Mutating a nanobody against a PqqD family protein

Target, a PqqD family protein from Betaproteobacteria (possibly one domain of it): MKVSIPDSVLSTELHDEGVLLNLETGEYFGLDGVGMEMWKLLRANGDVGAARAALLEQYDVAEDVLAKDLDELIAKLAERKLLVVADE

Starting nanobody (VHH): QVQLVESGGGLVQAGGTLKLSCAASGSISSIRSMAWYRQAPGKQRELVASISSRGWIRYADSVKGRFTISKDNAENTLYLRMNSLKPEDTAVYYCKALLAVDDPINSYWGQGTQVTVSS

Residues are numbered sequentially along each chain, not by an antibody scheme. On the target, the site included a helical face carrying Val34, Met38, Leu55, Leu66 and Asp69, the adjoining loop from Tyr59 to Val61, and a strand-and-loop region between Leu14 and Asp32. The nanobody's CDR2 met the helices, while CDR3 and part of the framework lay against the strand region.

All structures, and all calls on whether binding rose, fell or held, came from computation rather than experiment. Each variant was built on the best design so far, the incumbent, and compared with it.

The first variant, R58N/S107K, ranked far worse. In the starting nanobody, CDR2 Arg58 lay against target Tyr59 and hydrogen-bonded to it, while CDR3 Ser107 hydrogen-bonded to target Glu17. The variant could not be placed reliably on the target. Asparagine may have been too short or lysine too bulky, but the two effects could not be separated.

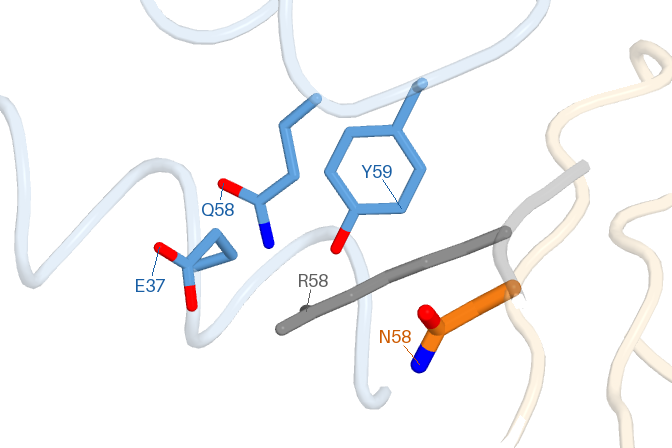
R58N beside target Glu37, Gln58 and Tyr59, with the old side chain gray, the new one orange and target residues blue. Here and below, any dashes link polar atoms that lie close in one sampled model; the text goes by what most predictions agree on, which may be fewer bonds.

With W56Y/L98K, predicted affinity decreased sharply, and no trustworthy complex emerged. CDR2 Trp56 had nestled among target Val34, Met38, Leu55, Tyr59, Val61 and Leu66 and hydrogen-bonded to Asp69. Tyrosine would fill less of that greasy pocket. CDR3 Leu98 had rested against target Glu17 and Asp32, where lysine might look attractive, but any charge benefit failed to rescue the pair.

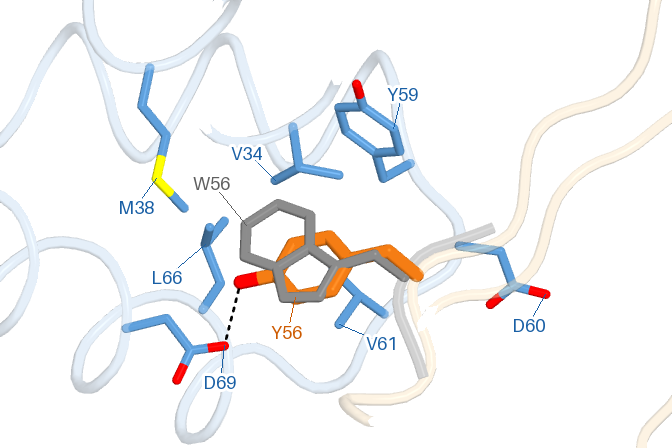
W56Y among target Val34, Met38, Tyr59, Val61, Leu66 and Asp69.

R54L on its own ranked far worse. CDR2 Arg54 had lain along target Val65 and formed a salt bridge with Asp69, despite the nearby positive charge of Lys68. With leucine, the binding mode became uncertain. Leucine keeps a hydrophobic surface but cannot pair with a carboxylate, so the salt bridge was probably the important loss.

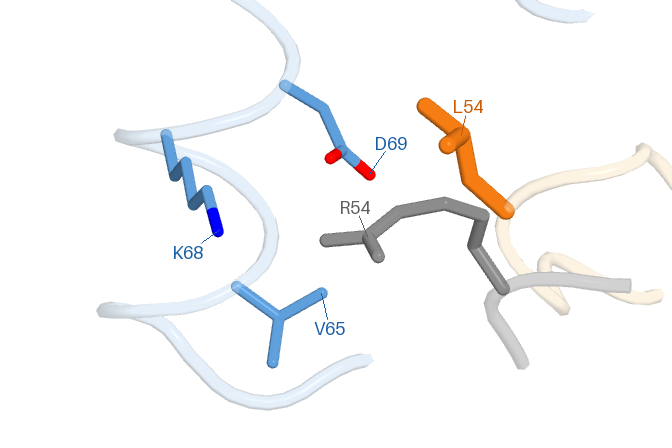
R54L near target Val65, Lys68 and Asp69.

W56I/R58K also brought a large drop in predicted affinity and left no dependable model of the complex. Isoleucine is hydrophobic, but it lacks both tryptophan's broad ring and the NH that can donate a hydrogen bond to target Asp69. Lysine at binder position 58 was a milder change, keeping a long, positive side chain.

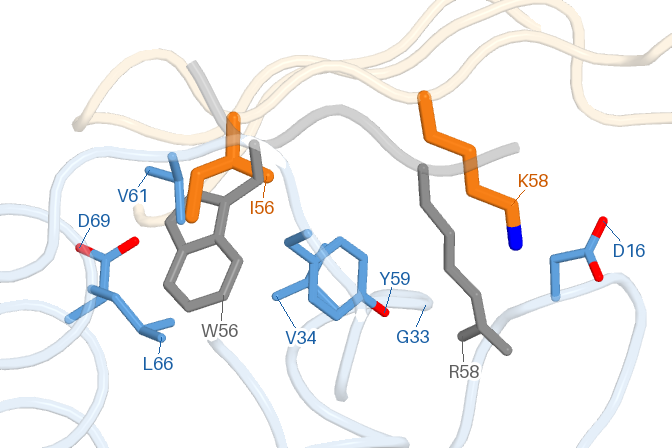
W56I/R58K with target Val34, Tyr59, Val61, Leu66 and Asp69.

R58K alone ranked about the same, so the starting design remained the incumbent. Lysine still lay against target Tyr59, though without arginine's hydrogen bond, which suggested that contact from a long side chain was enough. This also pointed to W56I as the main problem in the previous variant.

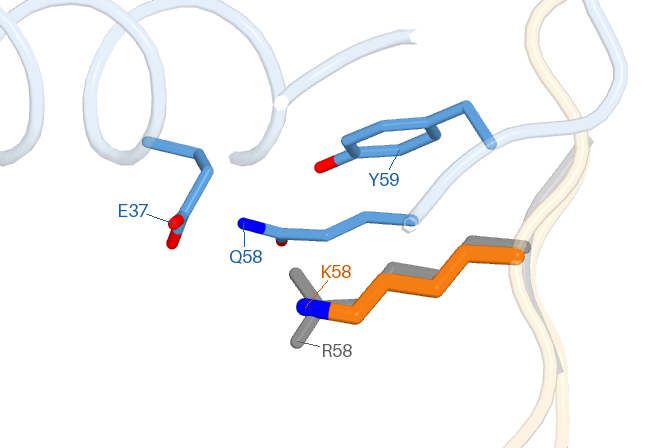
R58K beside target Glu37, Gln58 and Tyr59.

R58K/P104L ranked better and became the incumbent. Binder Lys58 behaved as before. In CDR3, Pro104 had made no consistent contact, whereas leucine reached the ring of target Tyr28, and binder Asp103 gained a backbone hydrogen bond with target Gly30. Since R58K alone was neutral, P104L was the likely source of the gain, perhaps by adding hydrophobic contact and letting the loop settle against the strand.

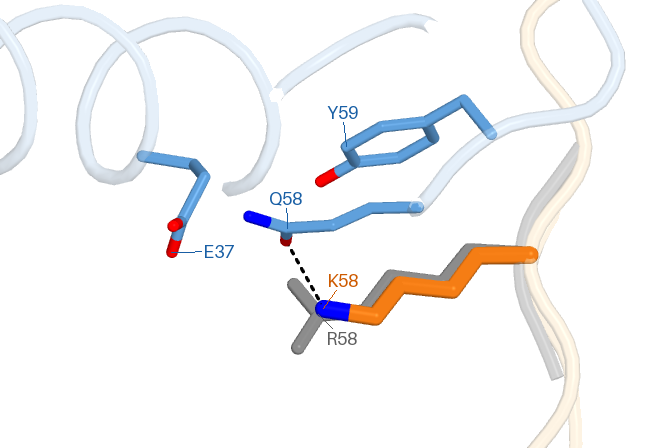
R58K, from the R58K/P104L variant, near target Glu37, Gln58 and Tyr59.

Adding S33E increased predicted affinity, and the mutation was carried forward. CDR1 Ser33 had no lasting contact with the target, but glutamate hydrogen-bonded to the backbone of target Gly33 and Val34. These residues begin a helix, where exposed NH groups suit a carboxylate. That apparently outweighed the like charge of target Asp32 next door.

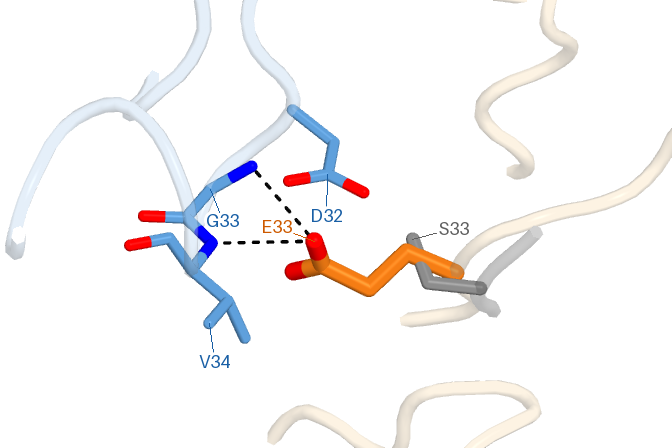
S33E at target Asp32, Gly33 and Val34.

R32Y/D102E ranked far below the new incumbent. CDR1 Arg32 had formed a salt bridge with target Asp32, which tyrosine cannot replace, while CDR3 Asp102 by now had no stable target contact. The variant's placement was unreliable. The missing salt bridge was the more obvious suspect, although an effect of Glu102 on the loop remained possible.

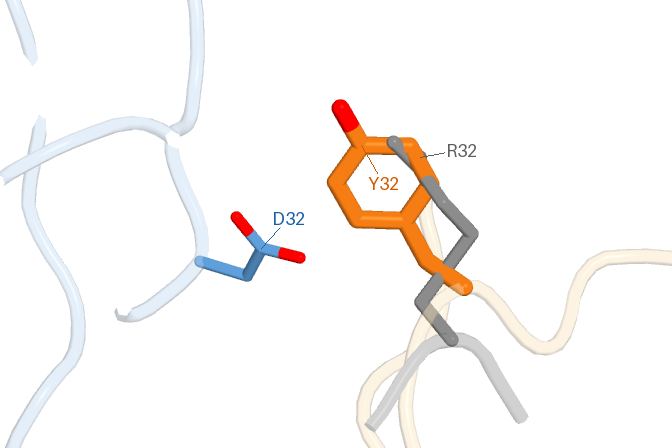
R32Y opposite target Asp32.

For R54E/L104V, predicted affinity fell steeply. Binder Glu54 put a negative charge beside target Asp69, turning an attraction into a likely repulsion. Binder Leu104 had been covering target Val19 and Tyr28, but the shorter valine only grazed Tyr28, and binder Ile105 lost contact with target Asp32. Either mutation could have hurt, and the first agreed with the R54L result.

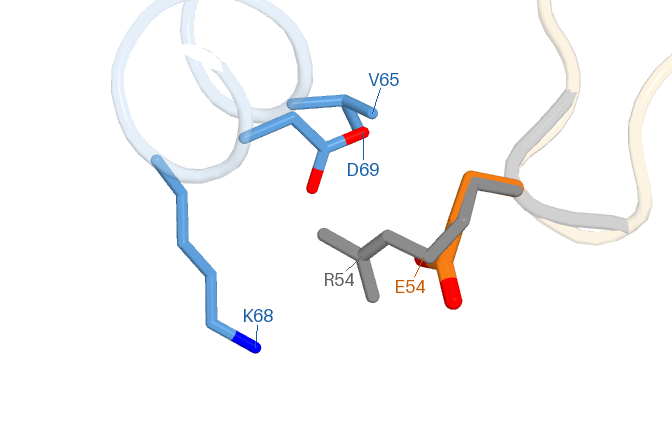
R54E near target Val65, Lys68 and Asp69.

I105V left the ranking essentially unchanged and was not kept. CDR3 Ile105 had lain over target Gly30, Leu31 and Asp32; valine kept Leu31 and met Glu17 instead of the others. This position seemed able to accommodate a slightly smaller branched hydrophobe by trading contacts.

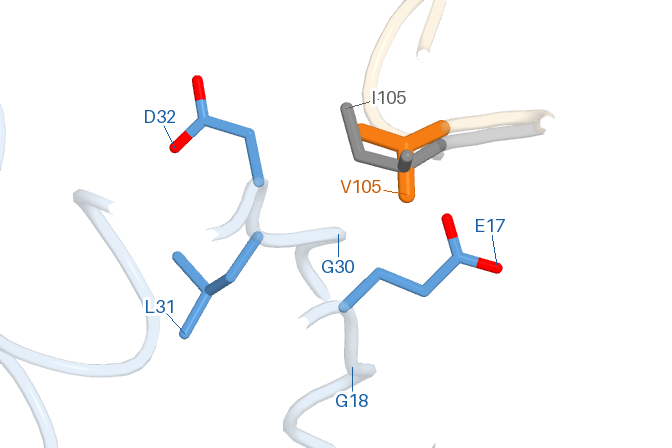
I105V against target Glu17, Gly30, Leu31 and Asp32.

R32Y/I57V ranked far worse, with no convincing docked arrangement. CDR2 Ile57 had hydrogen-bonded to target Asp60 backbone to backbone, which valine should also be able to do. R32Y again removed the charge that paired with target Asp32. Its presence in both poor variants strengthened the case for binder Arg32, though it was never changed alone.

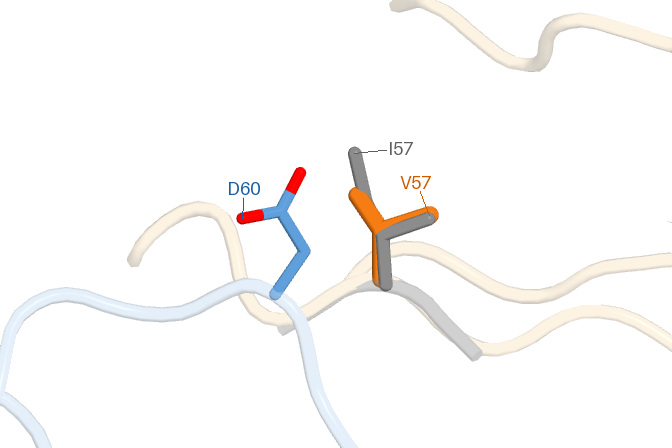
I57V beside target Asp60.

Predicted affinity decreased greatly with S52F/I57A, and the complex could not be modelled with confidence. CDR2 Ser52 had only brushed target Val34, and a phenyl ring may have been too large for that gap. Alanine at binder position 57 keeps the backbone atoms that bonded to target Asp60, but might support the loop less well.

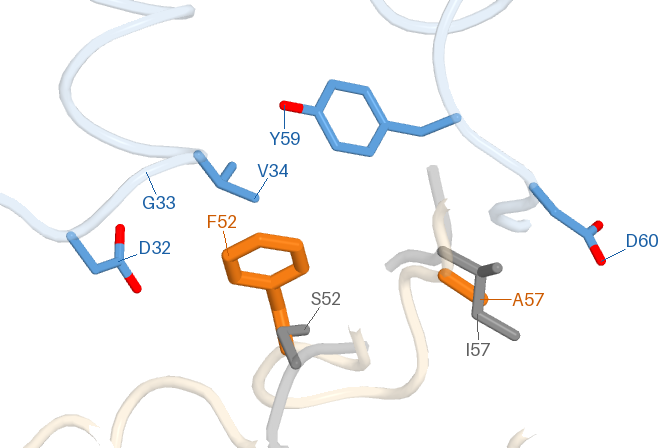
S52F/I57A near target Asp32, Gly33, Val34, Tyr59 and Asp60.

The S52V/I105P variant ranked far worse as well. Binder Val52 made fuller contact with target Val34, but binder Glu33 lost its hydrogen bond to that residue and binder Arg54 moved off target Val65. Binder Pro105 touched target Glu17 and Val19 in place of Gly30, Leu31 and Asp32. Crowding at position 52 or a proline-distorted CDR3 could each explain the result, and the added contact did not compensate.

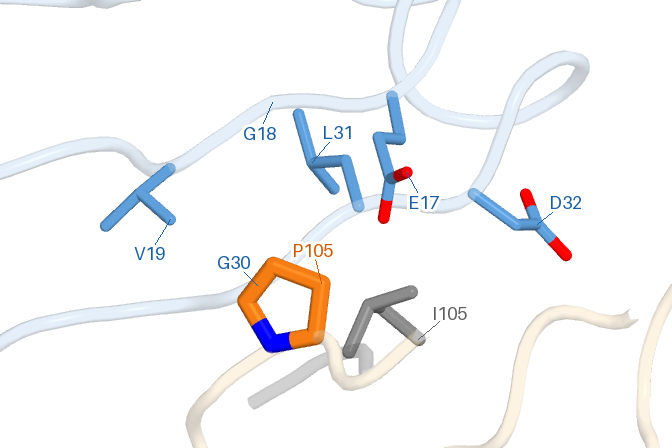
I105P with target Glu17, Val19, Gly30, Leu31 and Asp32.

L104Y/S107Q ranked worse, though by less than the earlier losses. Binder Tyr104 kept contact with target Tyr28 but gave up Val19. Binder Gln107 preserved the hydrogen bond to target Glu17 and also pressed against it, while binder Lys96 lost its salt bridge to that glutamate. The larger side chain at 107 may have competed with the lysine, or tyrosine may have fitted less well than leucine.

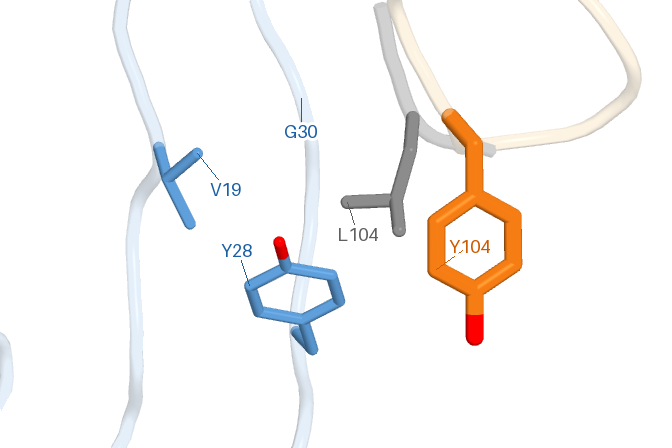
L104Y over target Val19, Tyr28 and Gly30.

I28T/E33I caused a large decrease in predicted affinity. CDR1 position 28 made no regular target contact as either residue. Binder Ile33 leaned on target Asp32 but could not accept the backbone hydrogen bonds from Gly33 and Val34, and binder Ile105 slipped off Asp32. Losing those hydrogen bonds was the likelier cause, even though a like-charge pairing went with them.

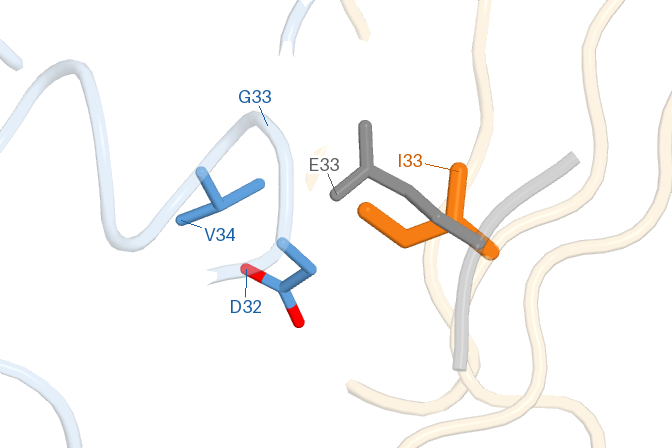
E33I at target Asp32, Gly33 and Val34.

S52N/L104G came out far worse in the ranking. Binder Asn52, like serine, only skimmed target Val34, while Gly104 abandoned target Val19 and Tyr28. Binder Lys58 gained a hydrogen bond to target Gln58 and Ile105 reached Glu17, but binder Glu33, Arg54 and Ile105 lost their respective contacts with target Val34, Val65 and Asp32. Removing the leucine was a plausible cause, although the changes at Glu33 and Arg54 echoed the variant containing S52V.

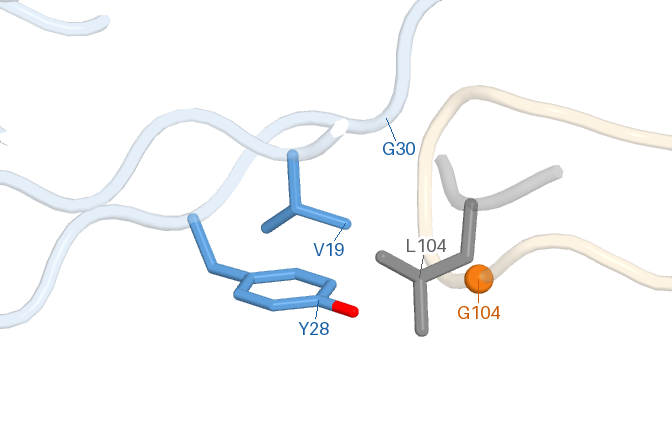
L104G over target Val19, Tyr28 and Gly30.

L99V/S107A ranked better, and both mutations entered the incumbent. CDR3 position 99 stayed clear of the target, and Ala107 traded serine's hydrogen bond to target Glu17 for a faint touch. Binder Arg32 settled against target Asp32 and Lys58 hydrogen-bonded to Tyr59. However, binder Tyr37 and Lys96 lost their bonds to the backbone of target His15, and Glu33 neared the like-charged Asp16. These mixed contacts did not explain the gain, and neither mutation could be credited alone.

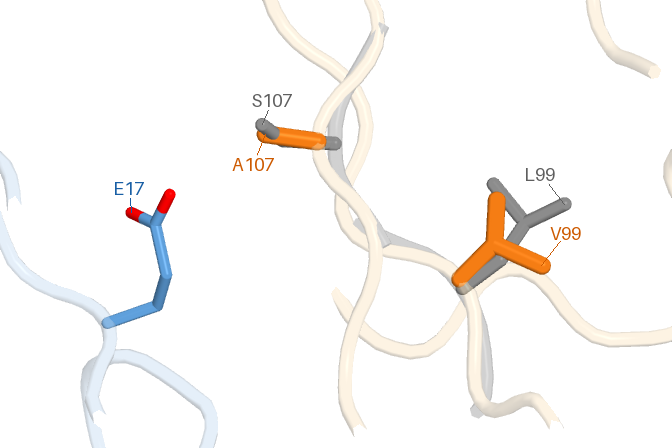
L99V/S107A with target Glu17.

With E33F/W56F, predicted affinity dropped a long way and no reliable binding mode remained. Phenylalanine at binder position 33 cannot bond to the backbone of target Gly33 and Val34. At position 56 it offers a smaller ring than tryptophan and no donor for target Asp69. Either loss might have sufficed.

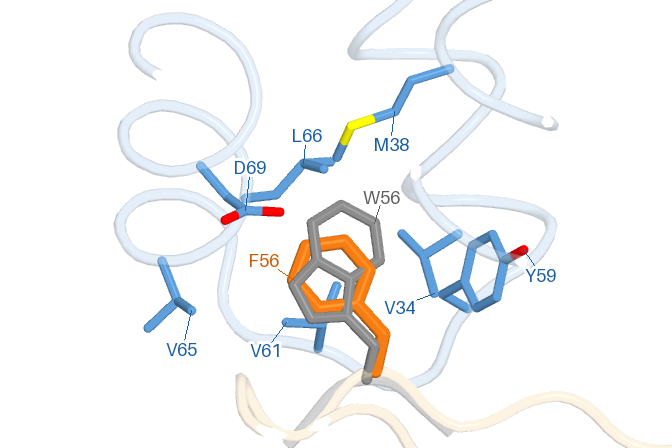
W56F among target Val34, Met38, Tyr59, Val61, Leu66 and Asp69.

E33D/L104T ranked far worse and likewise gave an uncertain complex. Binder Asp33 kept the negative charge near target Asp16 and Asp32, but may have been too short to reach the helix backbone. Threonine at binder position 104 is smaller and more polar than leucine, probably a poorer match for target Val19 and Tyr28.

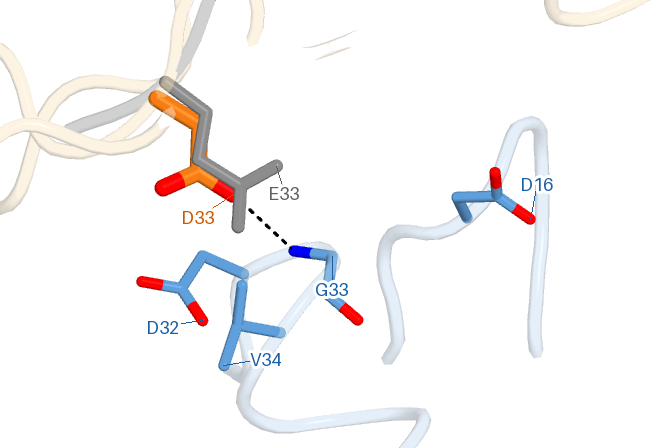
E33D near target Asp16, Asp32, Gly33 and Val34.

The best design overall carried S33E/R58K/L99V/P104L/S107A. It ranked far better than the start, and its interface was predicted with confidence.

Final nanobody: QVQLVESGGGLVQAGGTLKLSCAASGSISSIREMAWYRQAPGKQRELVASISSRGWIKYADSVKGRFTISKDNAENTLYLRMNSLKPEDTAVYYCKALVAVDDLINAYWGQGTQVTVSS

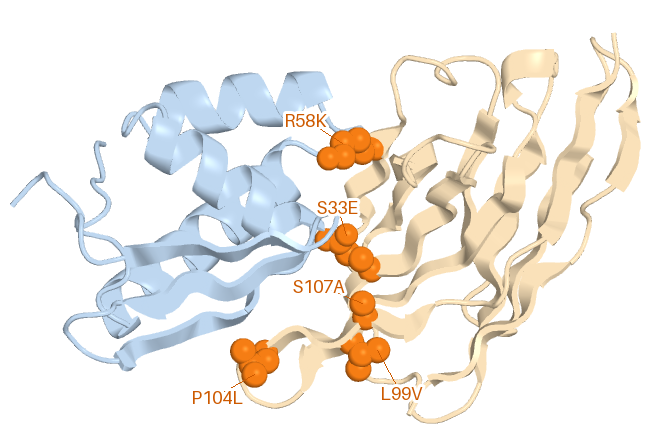
The final complex, with the target pale blue, the binder pale orange and side chains that differ from the start as orange spheres.

For this target, the predictions favored tryptophan at binder position 56 to fill the hydrophobic pocket, and arginine at 54, with both engaging target Asp69. They also favored glutamate at 33 for the backbone of target Gly33 and Val34, and leucine at 104 over target Val19 and Tyr28. Binder Arg32 and Lys96 supplied positive partners for the target's acidic Asp32, Asp16 and Glu17. Binder Ile57 and Asp103 paired their backbones with target Asp60 and Gly30, and Asp103 also formed a salt bridge with Arg80.

Binder position 58 accepted arginine or lysine against target Tyr59, and 105 accepted isoleucine or valine. Small residues at 52 and 107 looked safest, on evidence from paired mutations only. The predictions argued against removing or reversing the charge at 54 and, again only from pairs, against shrinking Trp56 or Leu104, replacing Arg32 with tyrosine, or making Glu33 shorter or hydrophobic.